# Variants of a minibinder against a histidine phosphatase family protein

The target is a histidine phosphatase family protein from Alphaproteobacteria.

Target sequence: MLTLFLLRHAKSSWSDQNLPDFDRPLAPRGHKAAPRIGAYMADRGFAPGRILCSSAQRTRETLALVLPHLDGDCDVTLTRSVYESNDEHDLLALIAAQSAPPFTPRPVTGAHRLMLIGHNPAMQDLALALAGNGAPDDRAALAEKFPTAALAVLTFDGTDGWAGLAPGSGLLTHFIRPRDLD

Starting binder sequence: MKLYIKFKGKPGNSVEVEVDPDLSDEEKKELEKIFKDFMKRLNKGDPNAYAELKKLLEKFKKR

Modelled complex:
């Protein structure tokens, strides 16, 4: 069984007009929301063994605030390729490559539990494309909006590695927004 | 928790750190600050970012 955690970065700041989009940091609300999602993951035993994170500032800051709350060993890759993804097909290709040898000699433990930290609309489109099943309320909420700092959890049975993921092949088991944690 | 953090496509820009999994809430908040500072140093191209992270995390290793 594979488990995919899709985390949209927390709310970013618009206050510095001189920053390129890639360099926009989190807003204060984002700084508050990201640790709460991390704590939620810990409470549910959602322990990614591998994290693929966009190298944009807002996704890096989201990761920094989530990591201290996570359990277990975790290999983290920061890559601009997630930031440069235009749609769910680009993200799916990056996920499919996760069984390739890493750039380092370190073996990846828990490779069957992957978290992707990225951006909309590609993140929402990916979650919708993969979710062939799930609780009606979760699927409806996901289809309506994938807000900042929201977490979608999908499981895949009978799939042969990350390259075997296909549209409709996943079960959406959880869709958690920061407001759900009040 | 054992972390290995890298930028894809940039050899030598990686770190392996080990953190006690039984952290208090206060220790988790301190780590949030440490990781945020690390990510900021990475953005600025600070050549000491990985070494400083390793140094700061020594107090959080399992005893």
């Amino acid at each position: 069984m594979l488990t995919l955690f899709l985390l949209r970065h927390a709310k970013s700041s618009w206050s510095d007009q001189n920053l390129p989009d890639f360099d926009r940091p989190l807003a204060p609300r984002g700084h508050k929301a990201a640790p709460r999602i991390g704590a939620y993951m810990a409470d549910r035993g959602f322990a990614p063994g591998r994290i693929l994170c966009s190298s944009a500032q807002r996704t890096r800051e989201t990761l920094a605030l989530v990591l201290p709350h996570l359990d277990g060993d975790c290999d983290v890759t920061l890559t601009r390729s997630v930031y440069e993804s235009n749609d769910e097909h680009d993200l799916l290709a990056l996920i499919a490559a996760q069984s390739a040898p890493p750039f380092t000699p370190r073996p990846v433990t828990g490779a069957h539990r992957l978290m992707l930290i990225g951006h909309n609309p590609a993140m929402q489109d990916l979650a919708l494309a993969l979710a062939g099943n799930g609780a009606p309320d979760d699927r409806a909420a996901l289809a309506e909006k994938f807000p900042t700092a929201a977490l979608a959890v999908l499981t895949f049975d009978g799939t042969d590695g990350w390259a075997g993921l296909a549209p409709g092949s996943g079960l959406l088991t959880h869709f958690i927004r920061p407001r759900d944690l009040d | 928790m054992k972390l290995y953090i890298k930028f894809k496509g940039k050899p030598g820009n990686s770190v392996e750190v080990e953190v006690d999994p039984d952290l208090s809430d206060e220790e988790k908040k301190e780590l949030e600050k440490i990781f945020k500072d690390f990510m900021k140093r990475l953005n600025k191209g600070d050549p000491n970012a990985y070494a400083e992270l390793k140094k700061l995390l020594e107090k959080f290793k399992k005893r």

Nothing here is measured in a lab: the structures are predicted, and each effect is judged by how the model scores the interface.

1. The first mutant changes binder lysine 2 to glutamine, phenylalanine 7 to methionine and lysine 28 to threonine. It is predicted to weaken binding greatly. In the parent sequence, Lys2 and Phe7 on the first strand meet target Asp73 and Cys74, and Ser55 and Leu78, respectively, while Lys28 on the first helix touches target His69. The mutant cannot be placed reliably, so no single edit can be blamed.

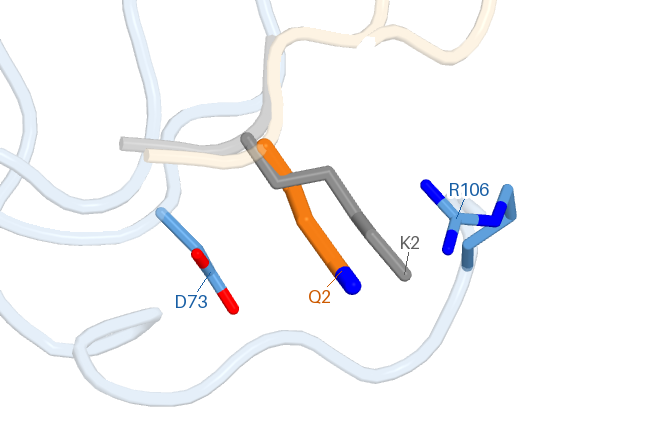
Lysine 2 to glutamine near target Asp73 and Arg106, with the old side chain gray, the new one orange and target residues blue. Here and below, any dashes link polar atoms that lie close in one sampled model; the discussion ignores those that don't recur across predictions.

2. Changing methionine 1 to tyrosine and phenylalanine 35 to tryptophan is far inferior by the score. Binder Met1 originally rests on target loop residues Leu70 and Gly72, and Phe35 on the target's helical Ala64, Leu67 and Pro68. The larger rings may crowd these sites, but there is no dependable structure to check.

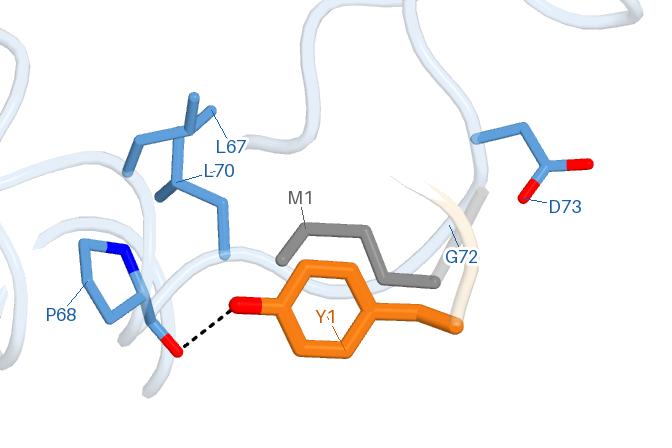
Methionine 1 to tyrosine, with target Leu70, Gly72 and Asp73.

3. This mutant takes lysine 2 to arginine, glycine 9 to isoleucine and glutamate 32 to glutamine, and is expected to reduce affinity sharply. Binder Glu32 normally hydrogen-bonds to target His69 and lies against Pro35, Leu65 and Pro68. Binder Gly9 has no lasting target contact, though a branched replacement could strain its loop. The mutant's position is too uncertain to locate the cause.

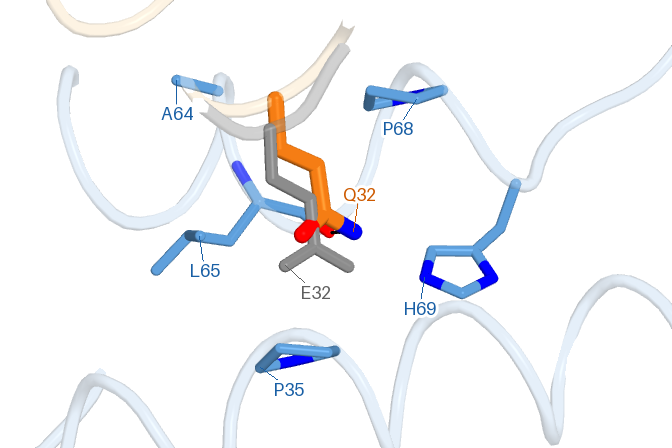
Glutamate 32 to glutamine, with target Pro35, Leu65, Pro68 and His69.

4. Tyrosine 4 to proline with methionine 39 to leucine is predicted to destabilize the complex severely. The backbone of binder Tyr4 hydrogen-bonds to target Cys74 and Val76, while Met39 contacts target Arg60, Leu63 and Leu78. Proline lacks an amide hydrogen and plausibly disrupts the strand pairing, although its effect is not isolated and no reliable complex emerges.

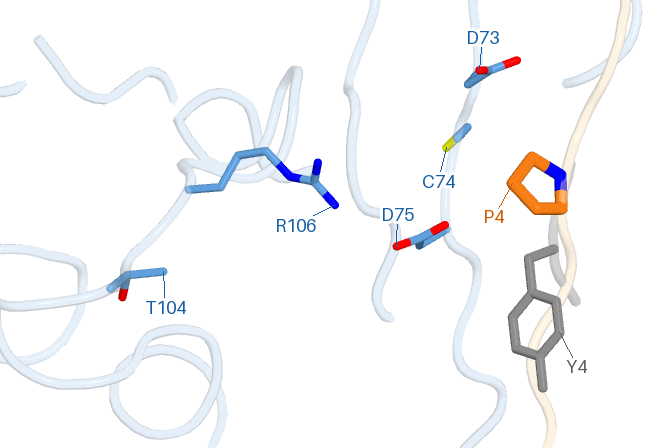
Tyrosine 4 to proline, with target Cys74, Asp75, Thr104 and Arg106.

5. Changing lysine 6 to tyrosine is predicted to strengthen binding greatly. This strand position keeps its backbone hydrogen bonds to target Val76 and Leu78 and its contact with Thr77, and now also reaches target Phe103. The added aromatic packing probably explains the gain in this setting. The mutant becomes the parent sequence.

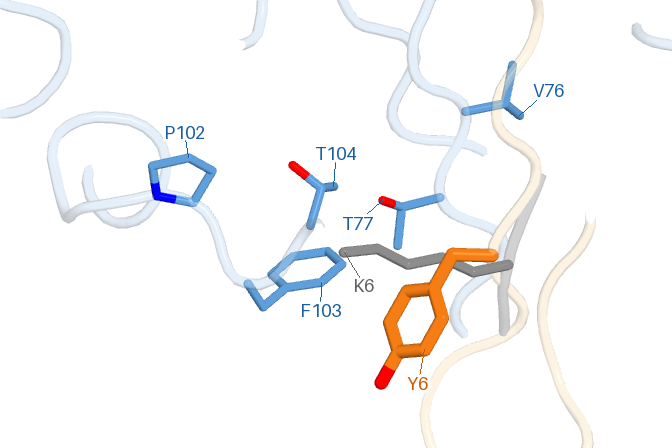
Lysine 6 to tyrosine, with target Val76, Thr77 and Phe103.

6. With lysine 8 to tyrosine and phenylalanine 35 to isoleucine, the design is far inferior by the score. Binder Lys8, just beyond the strand, pairs its backbone with target Leu78 and touches Thr79. Isoleucine may cover the target helix less well than the ring of binder Phe35, but the new contacts are uncertain and either edit could be responsible.

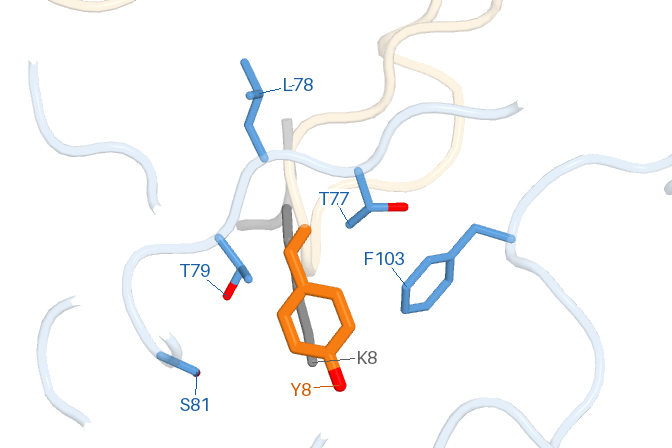
Lysine 8 to tyrosine, with target Thr77, Leu78 and Thr79.

7. Phenylalanine 35 to tyrosine, on its own, is expected to reduce affinity substantially. The ring still lies on target Ala64, Leu67 and Pro68, and binder Lys28 even gains a contact with target Pro68. These contacts do not explain why one added hydroxyl costs so much here. The parent sequence keeps Phe35.

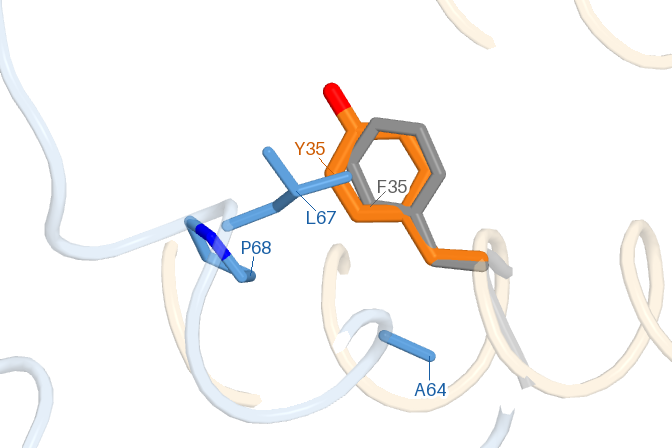
Phenylalanine 35 to tyrosine, with target Ala64, Leu67 and Pro68.

8. Changing lysine 36 to leucine leaves predicted binding about the same. This helix position still touches target His31, Ala64 and Leu65, but exchanges a hydrogen bond to His31 for packing against target Glu61. Binder Met39 also loses contact with target Leu78. The gains and losses may cancel, and the edit is not kept.

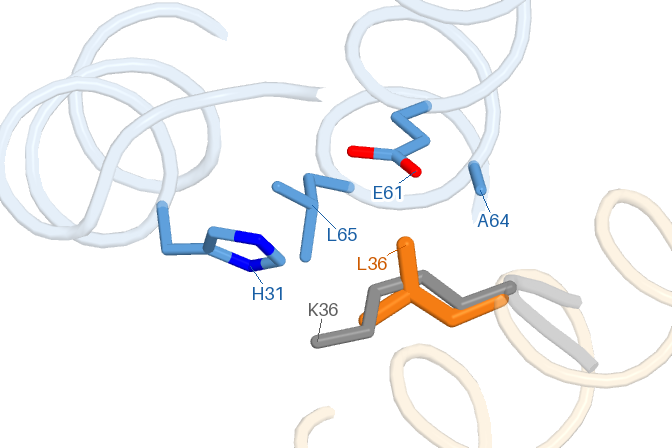
Lysine 36 to leucine, with target His31, Glu61, Ala64 and Leu65.

9. Phenylalanine 7 to leucine, lysine 28 to isoleucine and methionine 39 to tyrosine are together predicted to weaken binding greatly. Binder Phe7 and Met39 share target Leu78 in the parent sequence, and Lys28 touches target His69. A rigid ring might fit poorly where flexible methionine meets target Arg60 and Leu63, but the model offers no trustworthy arrangement to confirm this.

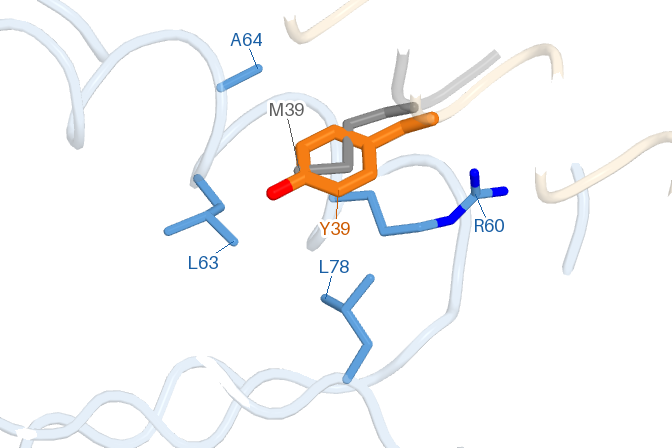
Methionine 39 to tyrosine, with target Arg60, Leu63 and Leu78.

10. The next mutant combines methionine 1 to valine, tyrosine 4 to histidine and glutamate 32 to tyrosine. It is predicted to destabilize the complex strongly. The edits put three sites at risk: binder Met1 on target Asp71 and Gly72, Tyr4 on target Asp75 and Thr104, and the Glu32 hydrogen bond to target His69. With the docking unresolved, their contributions are unknown.

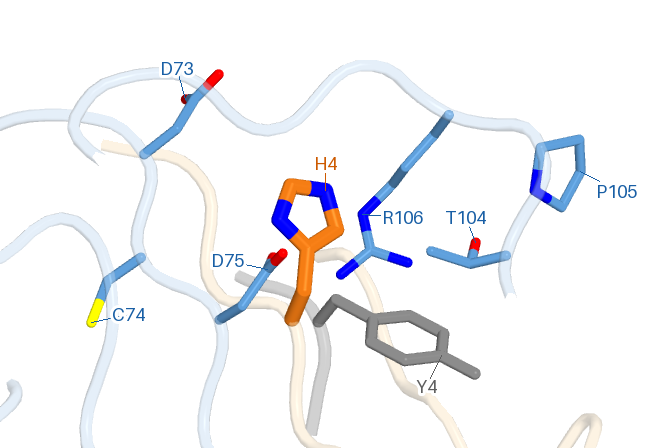
Tyrosine 4 to histidine, with target Cys74, Asp75 and Thr104.

11. Leucine 3 to asparagine with lysine 36 to arginine is far inferior by the score. Binder Leu3 only grazes target Leu67 and Cys74, while Lys36 hydrogen-bonds to target His31. Polar asparagine may suit its nonpolar neighbors poorly, or arginine may be too bulky. Both remain guesses without a credible model of the complex.

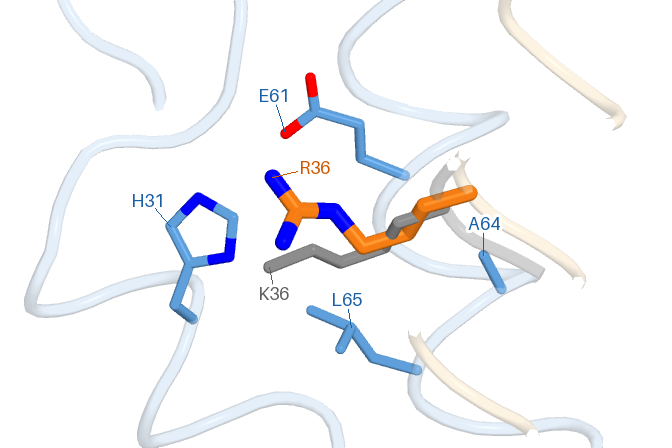
Lysine 36 to arginine, with target His31, Glu61, Ala64 and Leu65.

12. Three helix edits, glutamate 32 to phenylalanine, lysine 36 to isoleucine and leucine 42 to serine, are expected to reduce affinity greatly. The first two remove the side chains that hydrogen-bond to target His69 and His31. Binder Leu42 only brushes target Leu78, so serine might act through the binder's own fold instead. Where this mutant sits is unclear.

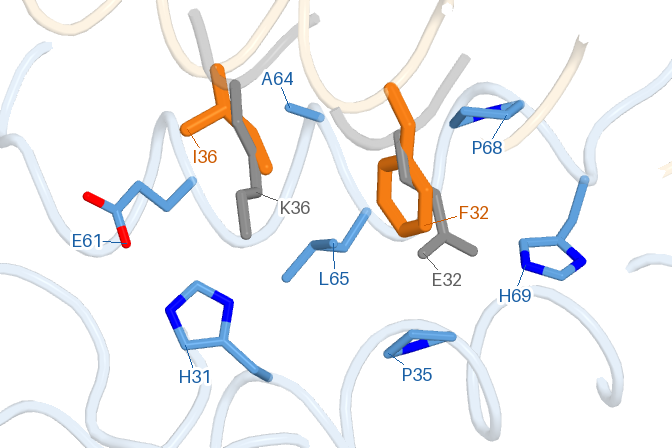
Glutamate 32 to phenylalanine and lysine 36 to isoleucine, with target His31, Leu65, Pro68 and His69.

13. Changing methionine 1 to arginine, lysine 8 to tyrosine and methionine 39 to glutamine is predicted to weaken binding severely. Binder Met1 and Lys8 flank the paired strand, touching target Gly72 and Thr79 respectively. Glutamine would put a polar amide where Met39 meets target Leu63 and Leu78, a possible penalty that the uncertain structure cannot confirm.

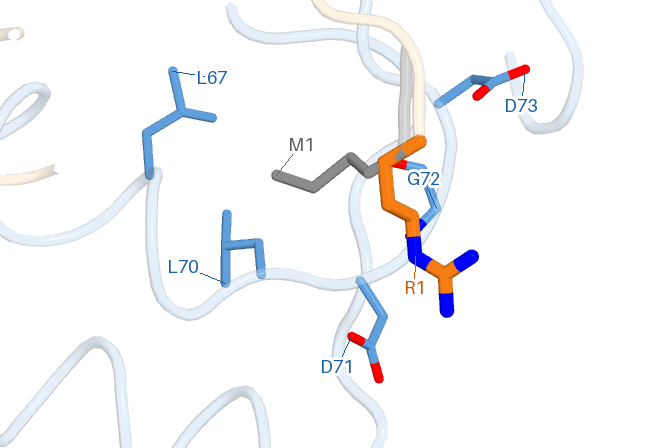
Methionine 1 to arginine, with target Asp71, Gly72 and Asp73.

14. Tyrosine 6 to lysine, phenylalanine 35 to tyrosine and lysine 36 to leucine give a mutant that is superior by the score. Position 6 loses target Phe103 but keeps its backbone pairing, Tyr35 retains the same partners, and Leu36 trades the hydrogen bond to target His31 for contact with Glu61. The contacts do not explain the gain. Taken separately, the earlier comparisons disfavor Lys6 and Tyr35 and find Leu36 neutral, so the effects appear to depend on one another. This mutant becomes the parent sequence.

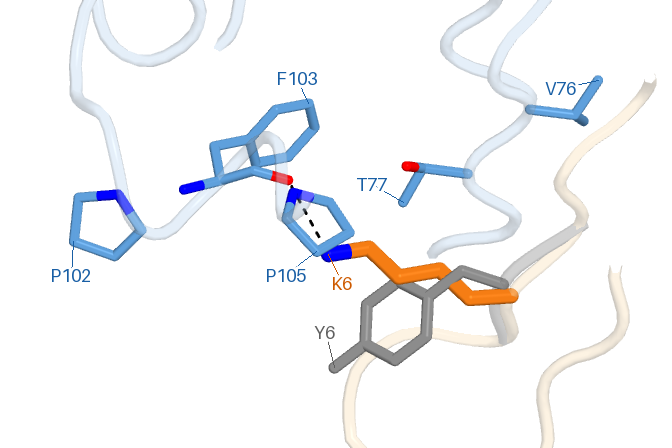
Tyrosine 6 to lysine, with target Val76, Thr77 and Phe103.

15. Phenylalanine 7 to glutamate with lysine 8 to aspartate is expected to enhance affinity. Binder Glu7 keeps target Leu78 but loses Ser55. Asp8 retains the backbone bond to target Leu78 and the contact with Thr79, adding packing against Thr77 and a hydrogen bond to Thr79. A short carboxylate suits a threonine hydroxyl and may contribute, though neither edit is tested alone. Both pass into the parent sequence.

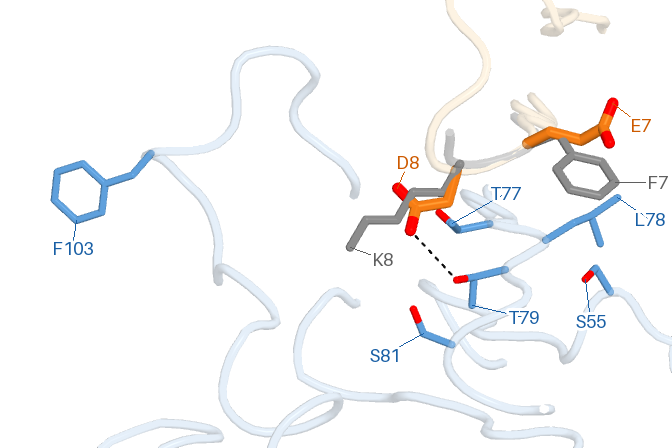
Lysine 8 to aspartate and phenylalanine 7 to glutamate, with target Ser55, Thr77, Leu78 and Thr79.

16. Changing tyrosine 35 to phenylalanine and asparagine 43 to alanine is essentially neutral by the score. Either ring covers target Ala64, Leu67 and Pro68. Binder Ala43 loses the hydrogen bond to target Arg60 and only skims it and Gln57, while binder Leu3 loses target Cys74. The hydrogen bond may be dispensable, or the edits may offset each other. The parent sequence is unchanged.

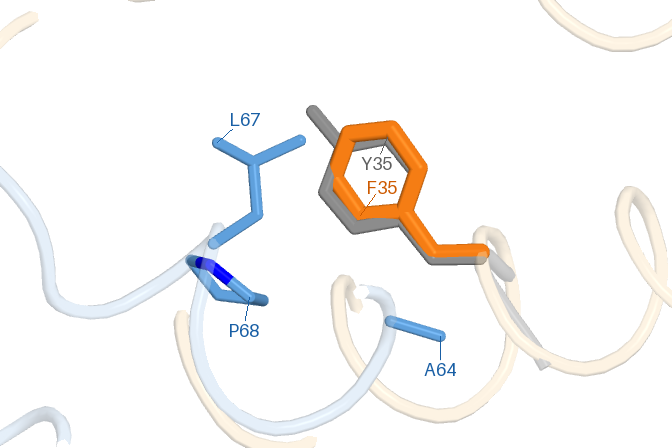
Tyrosine 35 to phenylalanine, with target Ala64, Leu67 and Pro68.

17. Lysine 28 to phenylalanine is predicted to destabilize the complex. The ring keeps target His69 and adds Pro68, and binder Glu7, Asp8 and Asn43 gain polar links to target Arg80's backbone (from Asp8), Arg60 (from Glu7) and Gln57 (from Asn43). However, binder Met1, Leu3 and Lys6 lose their packing against target Asp71, Cys74 and Thr77, respectively. The ring may shift the binder at the strand's expense, and the edit is not kept.

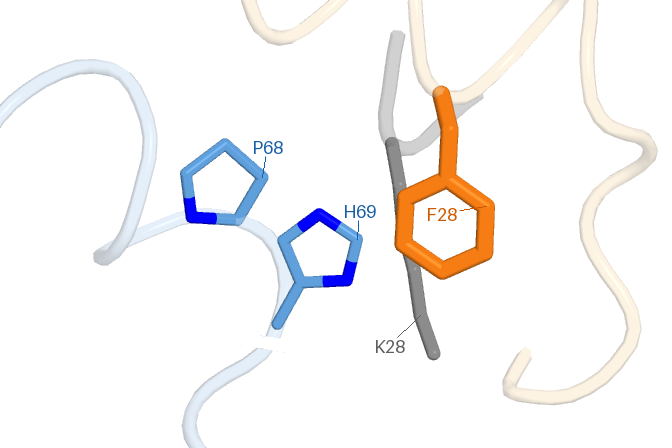
Lysine 28 to phenylalanine, with target Pro68 and His69.

The best design overall is mutant 15, which is far superior to the start by the score. It carries phenylalanine 7 to glutamate, lysine 8 to aspartate, phenylalanine 35 to tyrosine and lysine 36 to leucine.

Final binder sequence: MKLYIKEDGKPGNSVEVEVDPDLSDEEKKELEKIYLDFMKRLNKGDPNAYAELKKLLEKFKKR

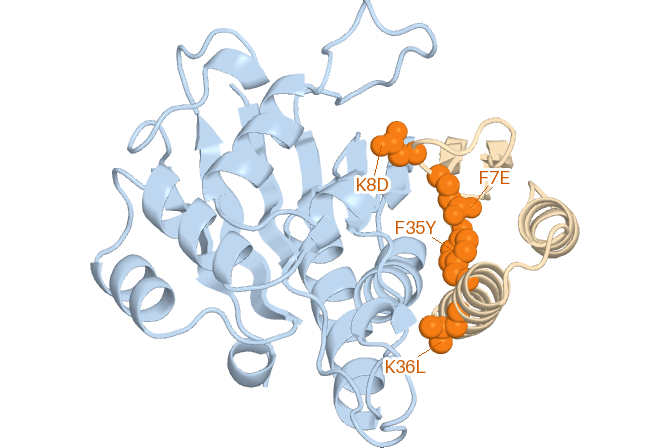
The whole final complex, with the target pale blue, the binder pale orange and side chains that differ from the start as orange spheres.

The predictions favor a binder whose residues 2, 4, 6 and 8 pair through their backbone with target Cys74, Val76 and Leu78. Met1, Leu3, Tyr4 and Ile5 supply nonpolar packing along this binder strand, and Glu16 forms a salt bridge with target Arg106. At the strand's end, acidic Glu7 and Asp8 are favored together, with Asp8 hydrogen-bonding to target Thr79.

On the binder helix, the favored designs keep Lys28 and Glu32 by target His69, a six-membered aromatic ring at 35 over target Ala64, Leu67 and Pro68, and flexible Met39 against target Arg60 and Leu63. Binder positions 6, 35 and 36 are best chosen as a set: Tyr6, Phe35 and Lys36 score well, and Lys6, Tyr35 and Leu36 score better.

The predictions disfavor phenylalanine at 28, and Tyr35 alongside Tyr6 and Lys36. Proline in the paired strand and replacements of binder Met1, Glu32 or Met39 also look risky, although that evidence comes only from mutants with several edits.